# Side chains at the interface of a minibinder and ribosomal protein bS6

Target, small ribosomal subunit protein bS6 from Cutibacterium acnes: MRKYEVMIIIDPTVEERQVDSLMEKYLKVITDEKGTVDNVDVWGKRRLAYDIQKKSEGIYVVVNATCEPATIQELDRLLAIDEKIMRTKVMRPEIH

Starting minibinder, 90 residues: EEIERLTRKELEGAWKELKEAHDAGESKKEVRKLLLVFFALLLNARSRKVAREVLKAHYHETVAFMKRYGWELAYDEDEKFFKEVKEEVQ

Structure prediction before any mutation:
């Protein structure tokens, strides 16, 4: 298993309760495949210095996970097709 | 065109915010977050041409930020993109 850090930028019209539901739904992909969700950091609505899809805000969530490469790729794929998800990016942290 | 203009505005804005936070001495945690936003936008940009141009303009600083704030690229296609830009910078 490898450590991953995922940035998820959510449509700002999504309510906070709905953000929680979305994260629970998607992060289950990790735990269903025996991965671990190490941390979820919800930044809340953040003013963008620039527009994404003509929107001046986004809800930012950062997830740290330990899982198989195939697991994080499947999560990334599912997030990419959800219209409530504006951007995602998976990176690998170097820090232990 | 319109896609290229929006892509450039998006990427340069994210870069500017990142650079200003770094130069202002904001916390490692805050700068690290802005760097991740920059990567999310850069590596998913709707115009690959503009993404390449923006990374080329900031290549050495971007790599230095990655080392300083502790990130590696997760996907082979992203590594290839950085390698191609590195070759253009030389």
């Amino acid at each position: 298993m490898r450590k991953y850090e995922v940035m998820i930028i959510i449509d700002p019209t999504v309510e906070e309760r709905q953000v929680d539901s979305l994260m629970e739904k998607y992060l289950k992909v990790i735990t269903d495949e025996k991965g671990t969700v190490d941390n979820v950091d919800v930044w809340g609505k953040r003013r963008l210095a620039y527009d994404i899809q003509k929107k001046s805000e986004g809800i930012y969530v950062v997830v740290n996970a330990t899982c198989e490469p195939a697991t994080i790729q499947e999560l990334d794929r599912l997030l990419a097709i959800d219209e409530k998800i504006m951007r995602t990016k998976v990176m690998r942290p170097e820090i232990h | 065109e319109e896609i290229e203009r929006l892509t450039r505005k998006e990427l340069e804005g994210a870069w500017k915010e990142l650079k200003e936070a770094h130069d202002a001495g904001e916390s490692k945690k805050e700068v690290r977050k802005l760097l991740l936003v920059f990567f999310a936008l850069l590596l998913n940009a709707r115009s690959r041409k503009v993404a390449r141009e923006v990374l080329k303009a900031h290549y050495h600083e971007t790599v230095a930020f990655m080392k300083r704030y502790g990130w590696e690229l997760a996907y082979d296609e992203d590594e290839k993109f950085f390698k191609e830009v590195k070759e253009e910078v030389q």

The site lay on the target's β-sheet and extended to nearby loops and a helix. Its nonpolar and aromatic residues, including Met7, Trp43, Tyr60, Val62 and Met91, were interspersed with charged ones such as Glu5, Asp41, Arg46, Arg87 and Lys89. Helix 2 of the binder rested on the sheet, while helix 1 reached the loop carrying target Tyr50. A binder loop spanning Gly70 to Tyr75 ran alongside target Val90 to Glu94 and led toward binder helix 4.

All structures and changes in binding described here were predicted by computation, and none was measured. Each step made one mutation in the current lead, meaning the best binder up to that point, and was compared with it.

## Helix 2 and the binder's loop

The first step, Lys33→Leu in helix 2, was predicted to be beneficial. The lysine had formed a salt bridge with target Asp41 and leaned on Trp43. Leucine kept the contact with target Trp43 and added Met7, Arg46 and Tyr60. Meanwhile, binder Lys29 took over the bridge to target Asp41, and binder Glu30 paired with target Arg46. A nonpolar side chain probably suited this largely hydrophobic patch better than a positive charge beside an arginine. The Leu33 variant became the current lead.

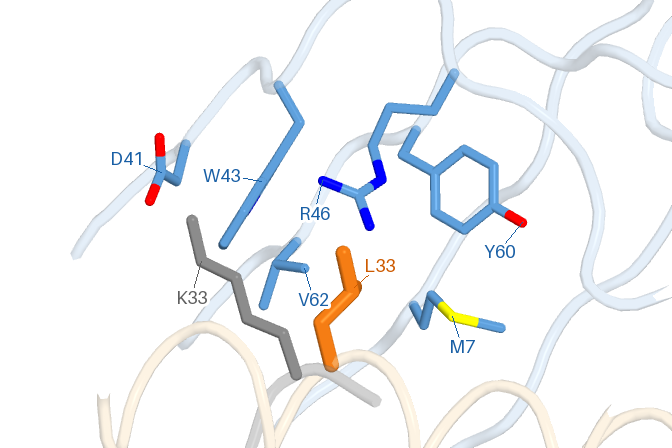
Lys33→Leu, with the old side chain in gray, the new one in orange, and target Met7, Asp41, Trp43, Arg46, Tyr60 and Val62 in blue. Only one of the repeated predictions is pictured each time, with dashes for its possible hydrogen bonds; the text counts only contacts that most of the models share.

In the binder's loop, Tyr75→Phe was predicted to be neutral, and tyrosine stayed. Removing the hydroxyl cost a hydrogen bond to target Asp76, but the ring still lay against target Gln73, Asp76 and Val90. This suggested that the ring supplied most of what the position contributed.

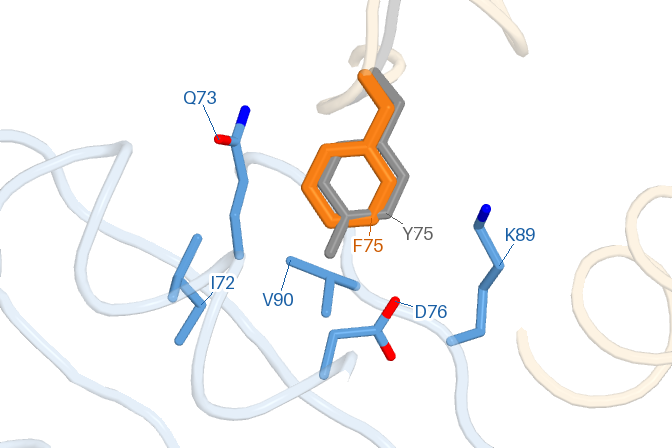
Tyr75→Phe beside target Gln73, Asp76 and Val90.

Leu73→Met, in the same loop, scored level with the current lead and was not kept. Both side chains rested on target Met91, although a backbone hydrogen bond to target Arg92 was absent with methionine. Two nonpolar residues of similar size appeared to cover this spot about equally well.

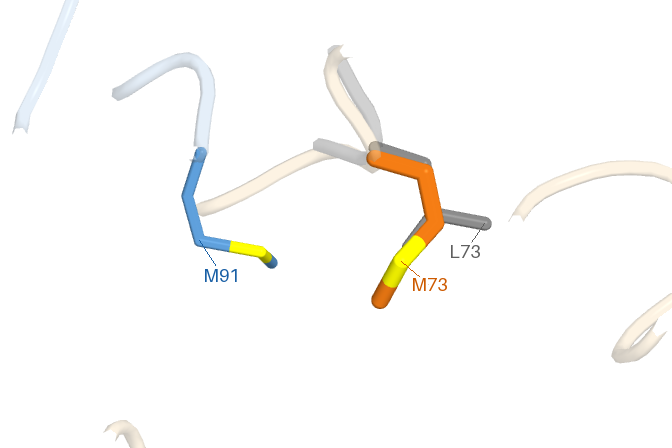
Leu73→Met next to target Met91.

Back in helix 2, Val37→Ile left predicted affinity essentially unchanged, so valine remained. Isoleucine is one carbon larger but shares valine's branching at the β-carbon, and it touched the same target residues, Met7 and Tyr60. The extra carbon was accommodated without finding a new partner.

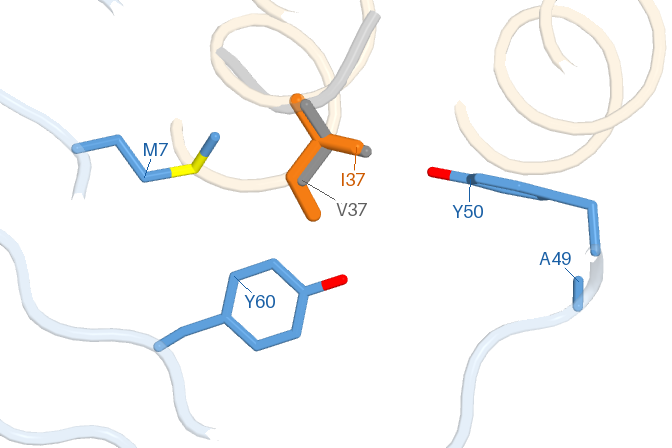
Val37→Ile among target Met7, Ala49, Tyr50 and Tyr60.

## Helix 1 and the start of helix 2

The helix 1 mutation Ala14→Val was computed to make no real difference and was set aside. Alanine had no consistent contact with the target, whereas valine reached target Tyr50. Binder Glu10 lost its own contact with that ring, however, so one interaction may simply have replaced another.

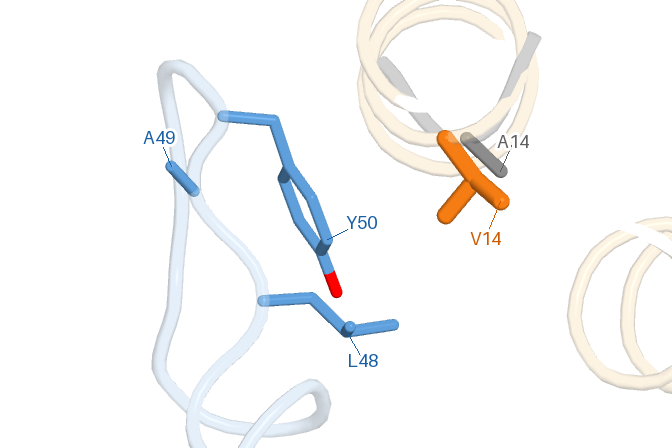
Ala14→Val facing target Leu48, Ala49 and Tyr50.

Arg32→Tyr in helix 2 was predicted to destabilize the complex, and arginine was retained. It had formed a salt bridge with target Glu5. Tyrosine still touched that glutamate and hydrogen-bonded to it, but a neutral hydroxyl was probably a poor substitute for a complementary charge. Neighboring binder Leu33 also lost contact with target Met7, Arg46 and Tyr60, which may have added to the cost.

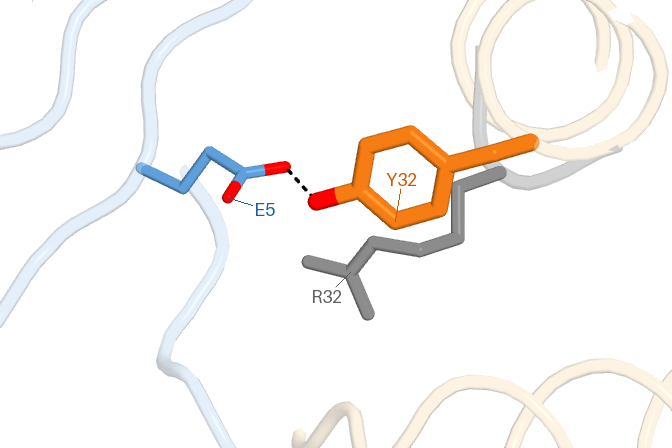
Arg32→Tyr opposite target Glu5.

Lys9→Met in helix 1 was predicted to be neutral and was not carried forward. The lysine had no steady partner on the target, and methionine settled against target Ile52. This added nonpolar contact with a loop was apparently too minor to matter.

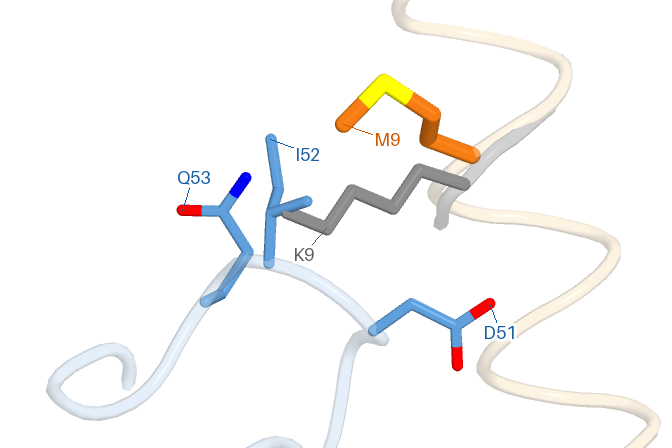
Lys9→Met near target Asp51, Ile52 and Gln53.

The next step, Leu33→Arg in helix 2, scored below the current lead. Of the leucine's target partners, Met7, Trp43, Arg46 and Tyr60, arginine stayed packed against only Trp43, and it brought its positive charge close to Arg46. The salt bridges made by binder Lys29 and Glu30 disappeared too. Leucine was kept, having outperformed both lysine and arginine, consistent with a patch that preferred a hydrophobic group to a cation.

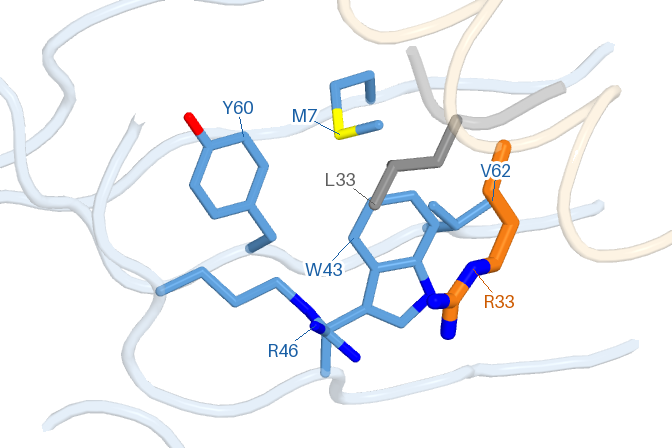
Leu33→Arg with target Met7, Trp43, Arg46 and Tyr60.

One helical turn away, Lys29→His was computed to be unfavorable and was dropped. Histidine preserved the contact with target Trp43 but not the salt bridge to target Asp41, and binder Leu33 drew away from target Met7 and Tyr60. Histidine is shorter than lysine and mostly uncharged, but these contacts did not establish which difference caused the decline.

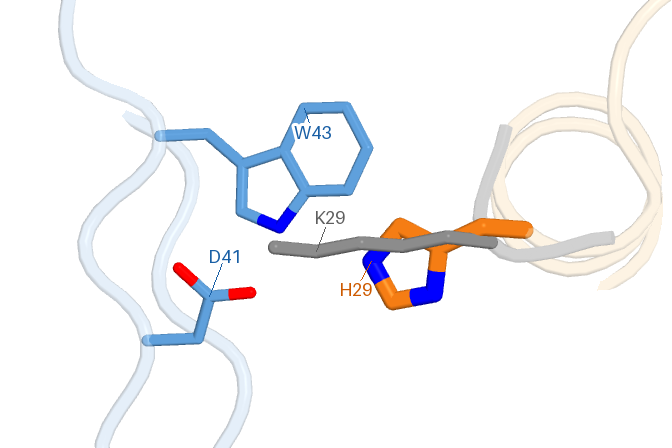
Lys29→His beside target Asp41 and Trp43.

## Along the target's C-terminal strand and tail

Trp71→Leu in the binder's loop produced a large increase in predicted affinity. Tryptophan had touched target Glu5 and Met91, while leucine touched only Met91. In helix 2, binder Leu36 gained contact with target Val62 and binder Leu41 with target Ile52, while binder Phe39 and Ala40 came away from target Lys89. The smaller side chain may have let the helix seat more comfortably, though the contacts alone did not explain so large a gain. Leu71 joined Leu33 in the current lead.

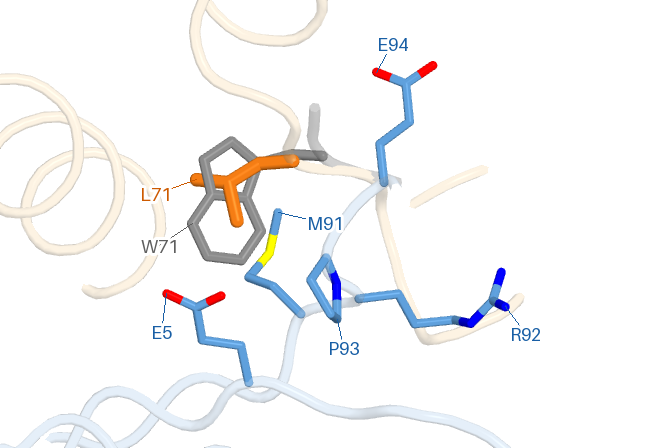
Trp71→Leu with target Glu5, Met91, Arg92, Pro93 and Glu94.

In helix 4, Asp78→Gln was predicted to be strongly deleterious. Aspartate had formed a salt bridge with target Lys89, whereas the neutral glutamine only grazed target Lys89 and Val90. The bridge from binder Glu10 to target Arg87 was also lost. Because binder Leu43 lay against it, target Lys89 may have been partly shielded from water and especially dependent on a countercharge. Aspartate stayed.

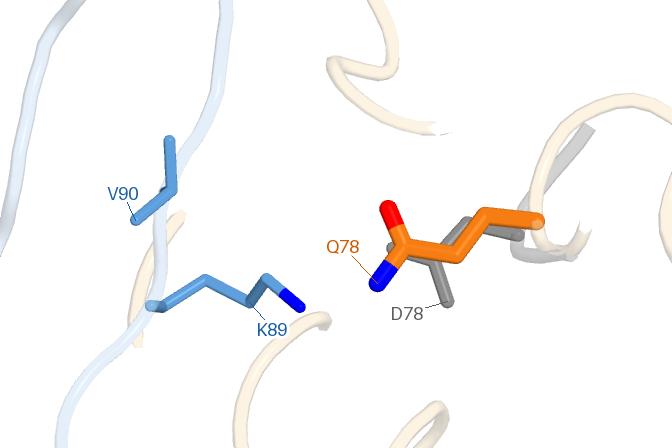
Asp78→Gln opposite target Lys89 and Val90.

Asn44→Thr, toward the end of helix 2, was predicted to stabilize the complex. Asparagine had hydrogen-bonded to the backbone of target Thr88, and threonine bonded to target Arg87 instead. Little else changed, apart from added contact between binder Glu72 and target Arg92. The compact hydroxyl-bearing side chain may have offered a better polar fit against this strand. Thr44 was carried forward with Leu33 and Leu71.

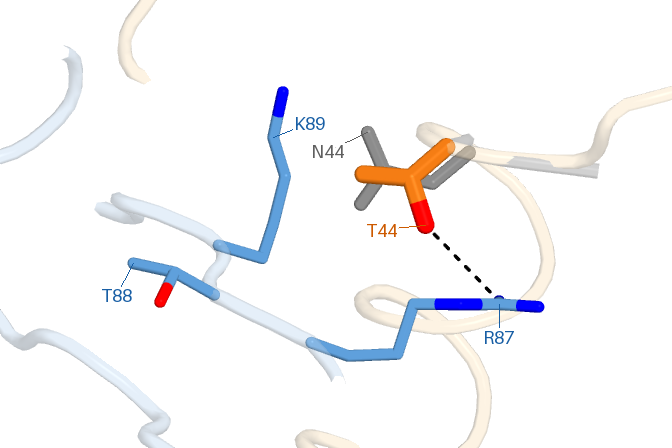
Asn44→Thr alongside target Arg87, Thr88 and Lys89.

The loop mutation Glu72→Gly scored about the same as the current lead and was not adopted. Glutamate had lain against target Arg92 and Glu94, close to the latter's negative charge. Glycine gave up both the packing and the likely repulsion, but preserved the backbone-to-backbone hydrogen bond with target Arg92. Either the side-chain effects canceled or the main chain did most of the work.

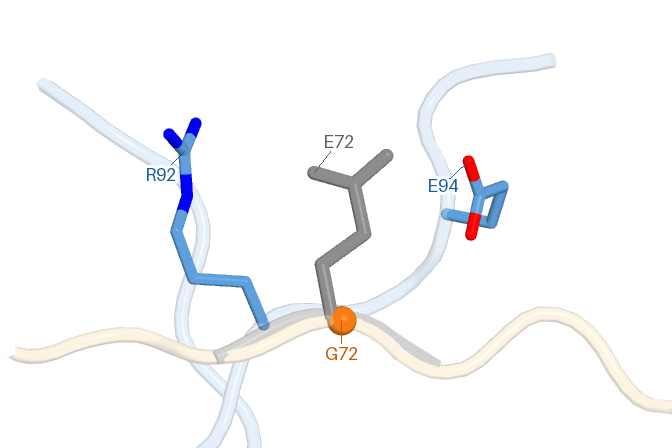
Glu72→Gly next to target Arg92 and Glu94.

## The face of the sheet and the adjoining loop

With Leu36→Trp, in the middle of helix 2, predicted affinity decreased sharply. Leucine had nestled among target Glu5, Met7, Val62 and Met91. Tryptophan touched all of these and target Val6 too, but binder Leu73 lost its contact with target Met91. The bulky indole probably crowded a space that leucine already filled, a reminder that touching more residues need not mean fitting better. Leucine was retained.

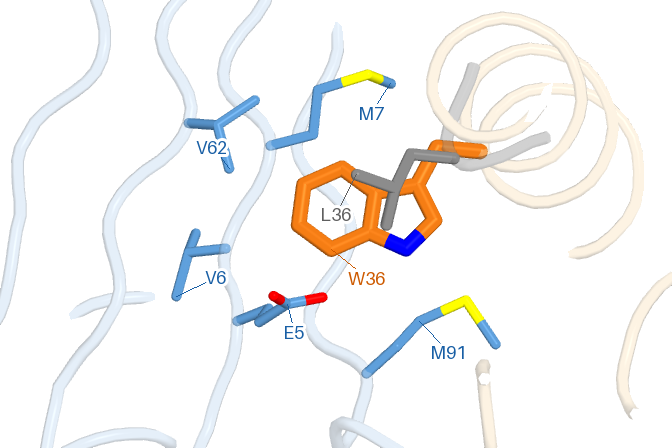
Leu36→Trp among target Glu5, Val6, Met7, Val62 and Met91.

Earlier in that helix, Glu30→Gln was predicted to be neutral, leaving the current lead in place. The salt bridge to target Arg46 gave way to glancing contact with target Trp43 and Arg46. Unlike the charge on binder Asp78, this one seemed dispensable, perhaps because water could readily replace it as the arginine's partner.

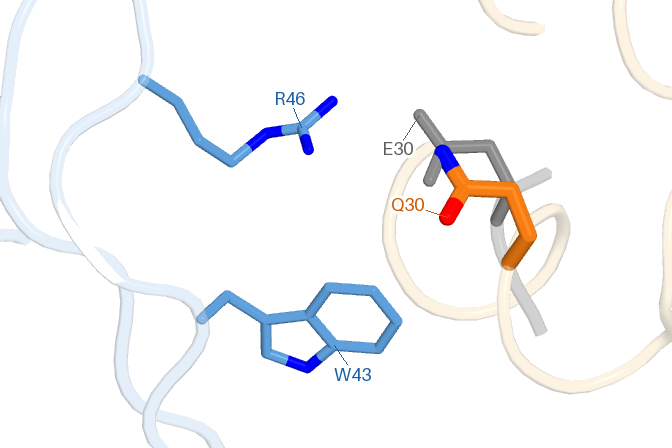
Glu30→Gln near target Trp43 and Arg46.

Gly13→Glu in helix 1 was computed to be unfavorable and was discarded. Glycine had only brushed target Tyr50, and glutamate made fuller contact with it. Elsewhere, binder Glu30 lost its bridge to target Arg46, and binder Leu36 lost contact with target Glu5. Placing a carboxylate against an aromatic ring, with no positive partner on the target, may have cost more in lost hydration than the packing returned.

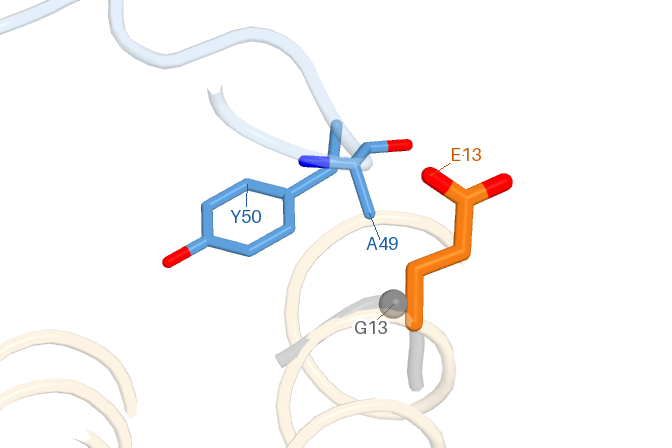
Gly13→Glu facing target Ala49 and Tyr50.

Val37→Leu in helix 2 scored below the current lead, and valine again remained. Valine had spanned target Met7 and Tyr60, but leucine touched only Tyr60. Isoleucine, which is the same size as leucine, had kept both contacts and was tolerated in an earlier lead. Shape therefore seemed to matter more than volume, with β-branching helping to reach the methionine.

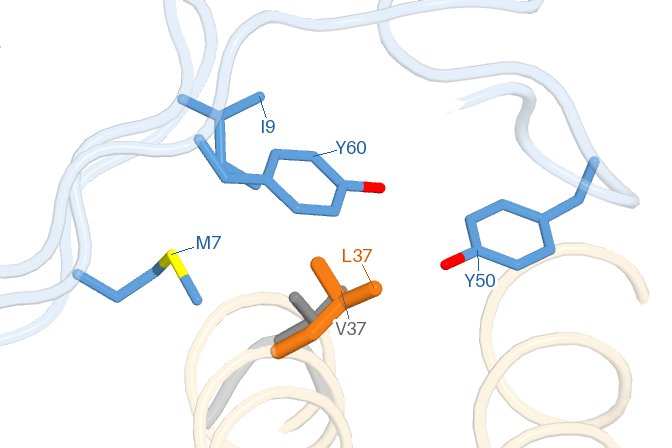
Val37→Leu with target Met7, Ile9, Tyr50 and Tyr60.

Lys29→Trp, near the start of helix 2, was predicted to be neutral and was not taken up. Tryptophan gave up the salt bridge to target Asp41 and only skimmed target Trp43, on which lysine had rested. The bridge thus did not appear essential, and its loss alone was unlikely to account for the histidine result in an earlier lead. The contacts left the difference between the two replacements unexplained.

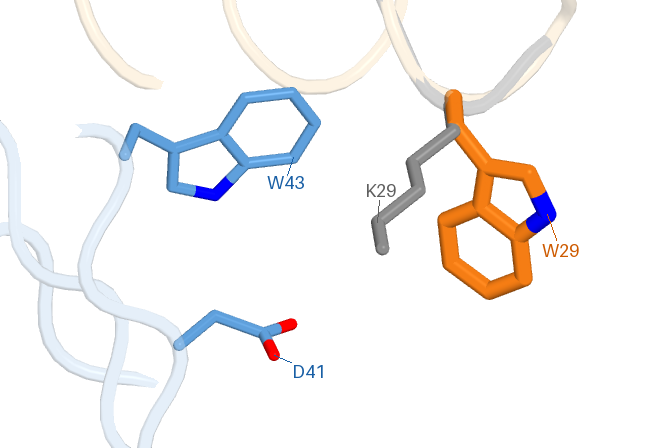
Lys29→Trp beside target Asp41 and Trp43.

## The interface as a whole

The best design combined Lys33→Leu, Asn44→Thr and Trp71→Leu, and its predicted binding was far better than that of the starting minibinder.

Its sequence: EEIERLTRKELEGAWKELKEAHDAGESKKEVRLLLLVFFALLLTARSRKVAREVLKAHYHETVAFMKRYGLELAYDEDEKFFKEVKEEVQ

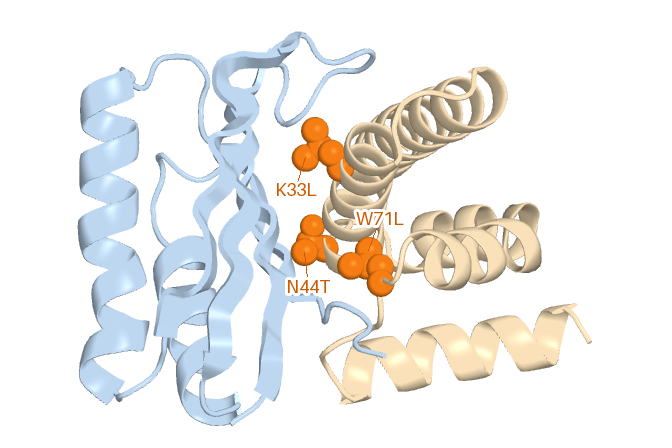
The whole final complex, with the target in pale blue, the binder in pale orange, and the side chains that differ from the start as orange spheres.

The predictions favored a binder whose helix 2 covered the target's sheet with moderately sized aliphatic side chains. That meant leucine at position 33 against target Met7, Trp43 and Tyr60, leucine at 36 among target Met7, Val62 and Met91, and a β-branched valine or isoleucine at 37. In the binder's loop, they strongly favored leucine over tryptophan at 71. They accepted leucine or methionine at 73 and tyrosine or phenylalanine at 75, while the backbone hydrogen bond at 72 needed no side chain.

Among polar residues, the predictions favored binder Asp78 opposite target Lys89, binder Arg32 opposite target Glu5, and binder Thr44 beside target Arg87. The salt bridges from binder positions 29 and 30 could each be given up, depending on the replacement, and extra nonpolar contact from positions 9 and 14 brought no computed benefit.

The binder changes to avoid, according to the predictions, were above all tryptophan at 36 or 71 and loss of the negative charge at 78. They also disfavored a positive charge at 33, tyrosine at 32, histidine at 29, leucine at 37 and glutamate at 13.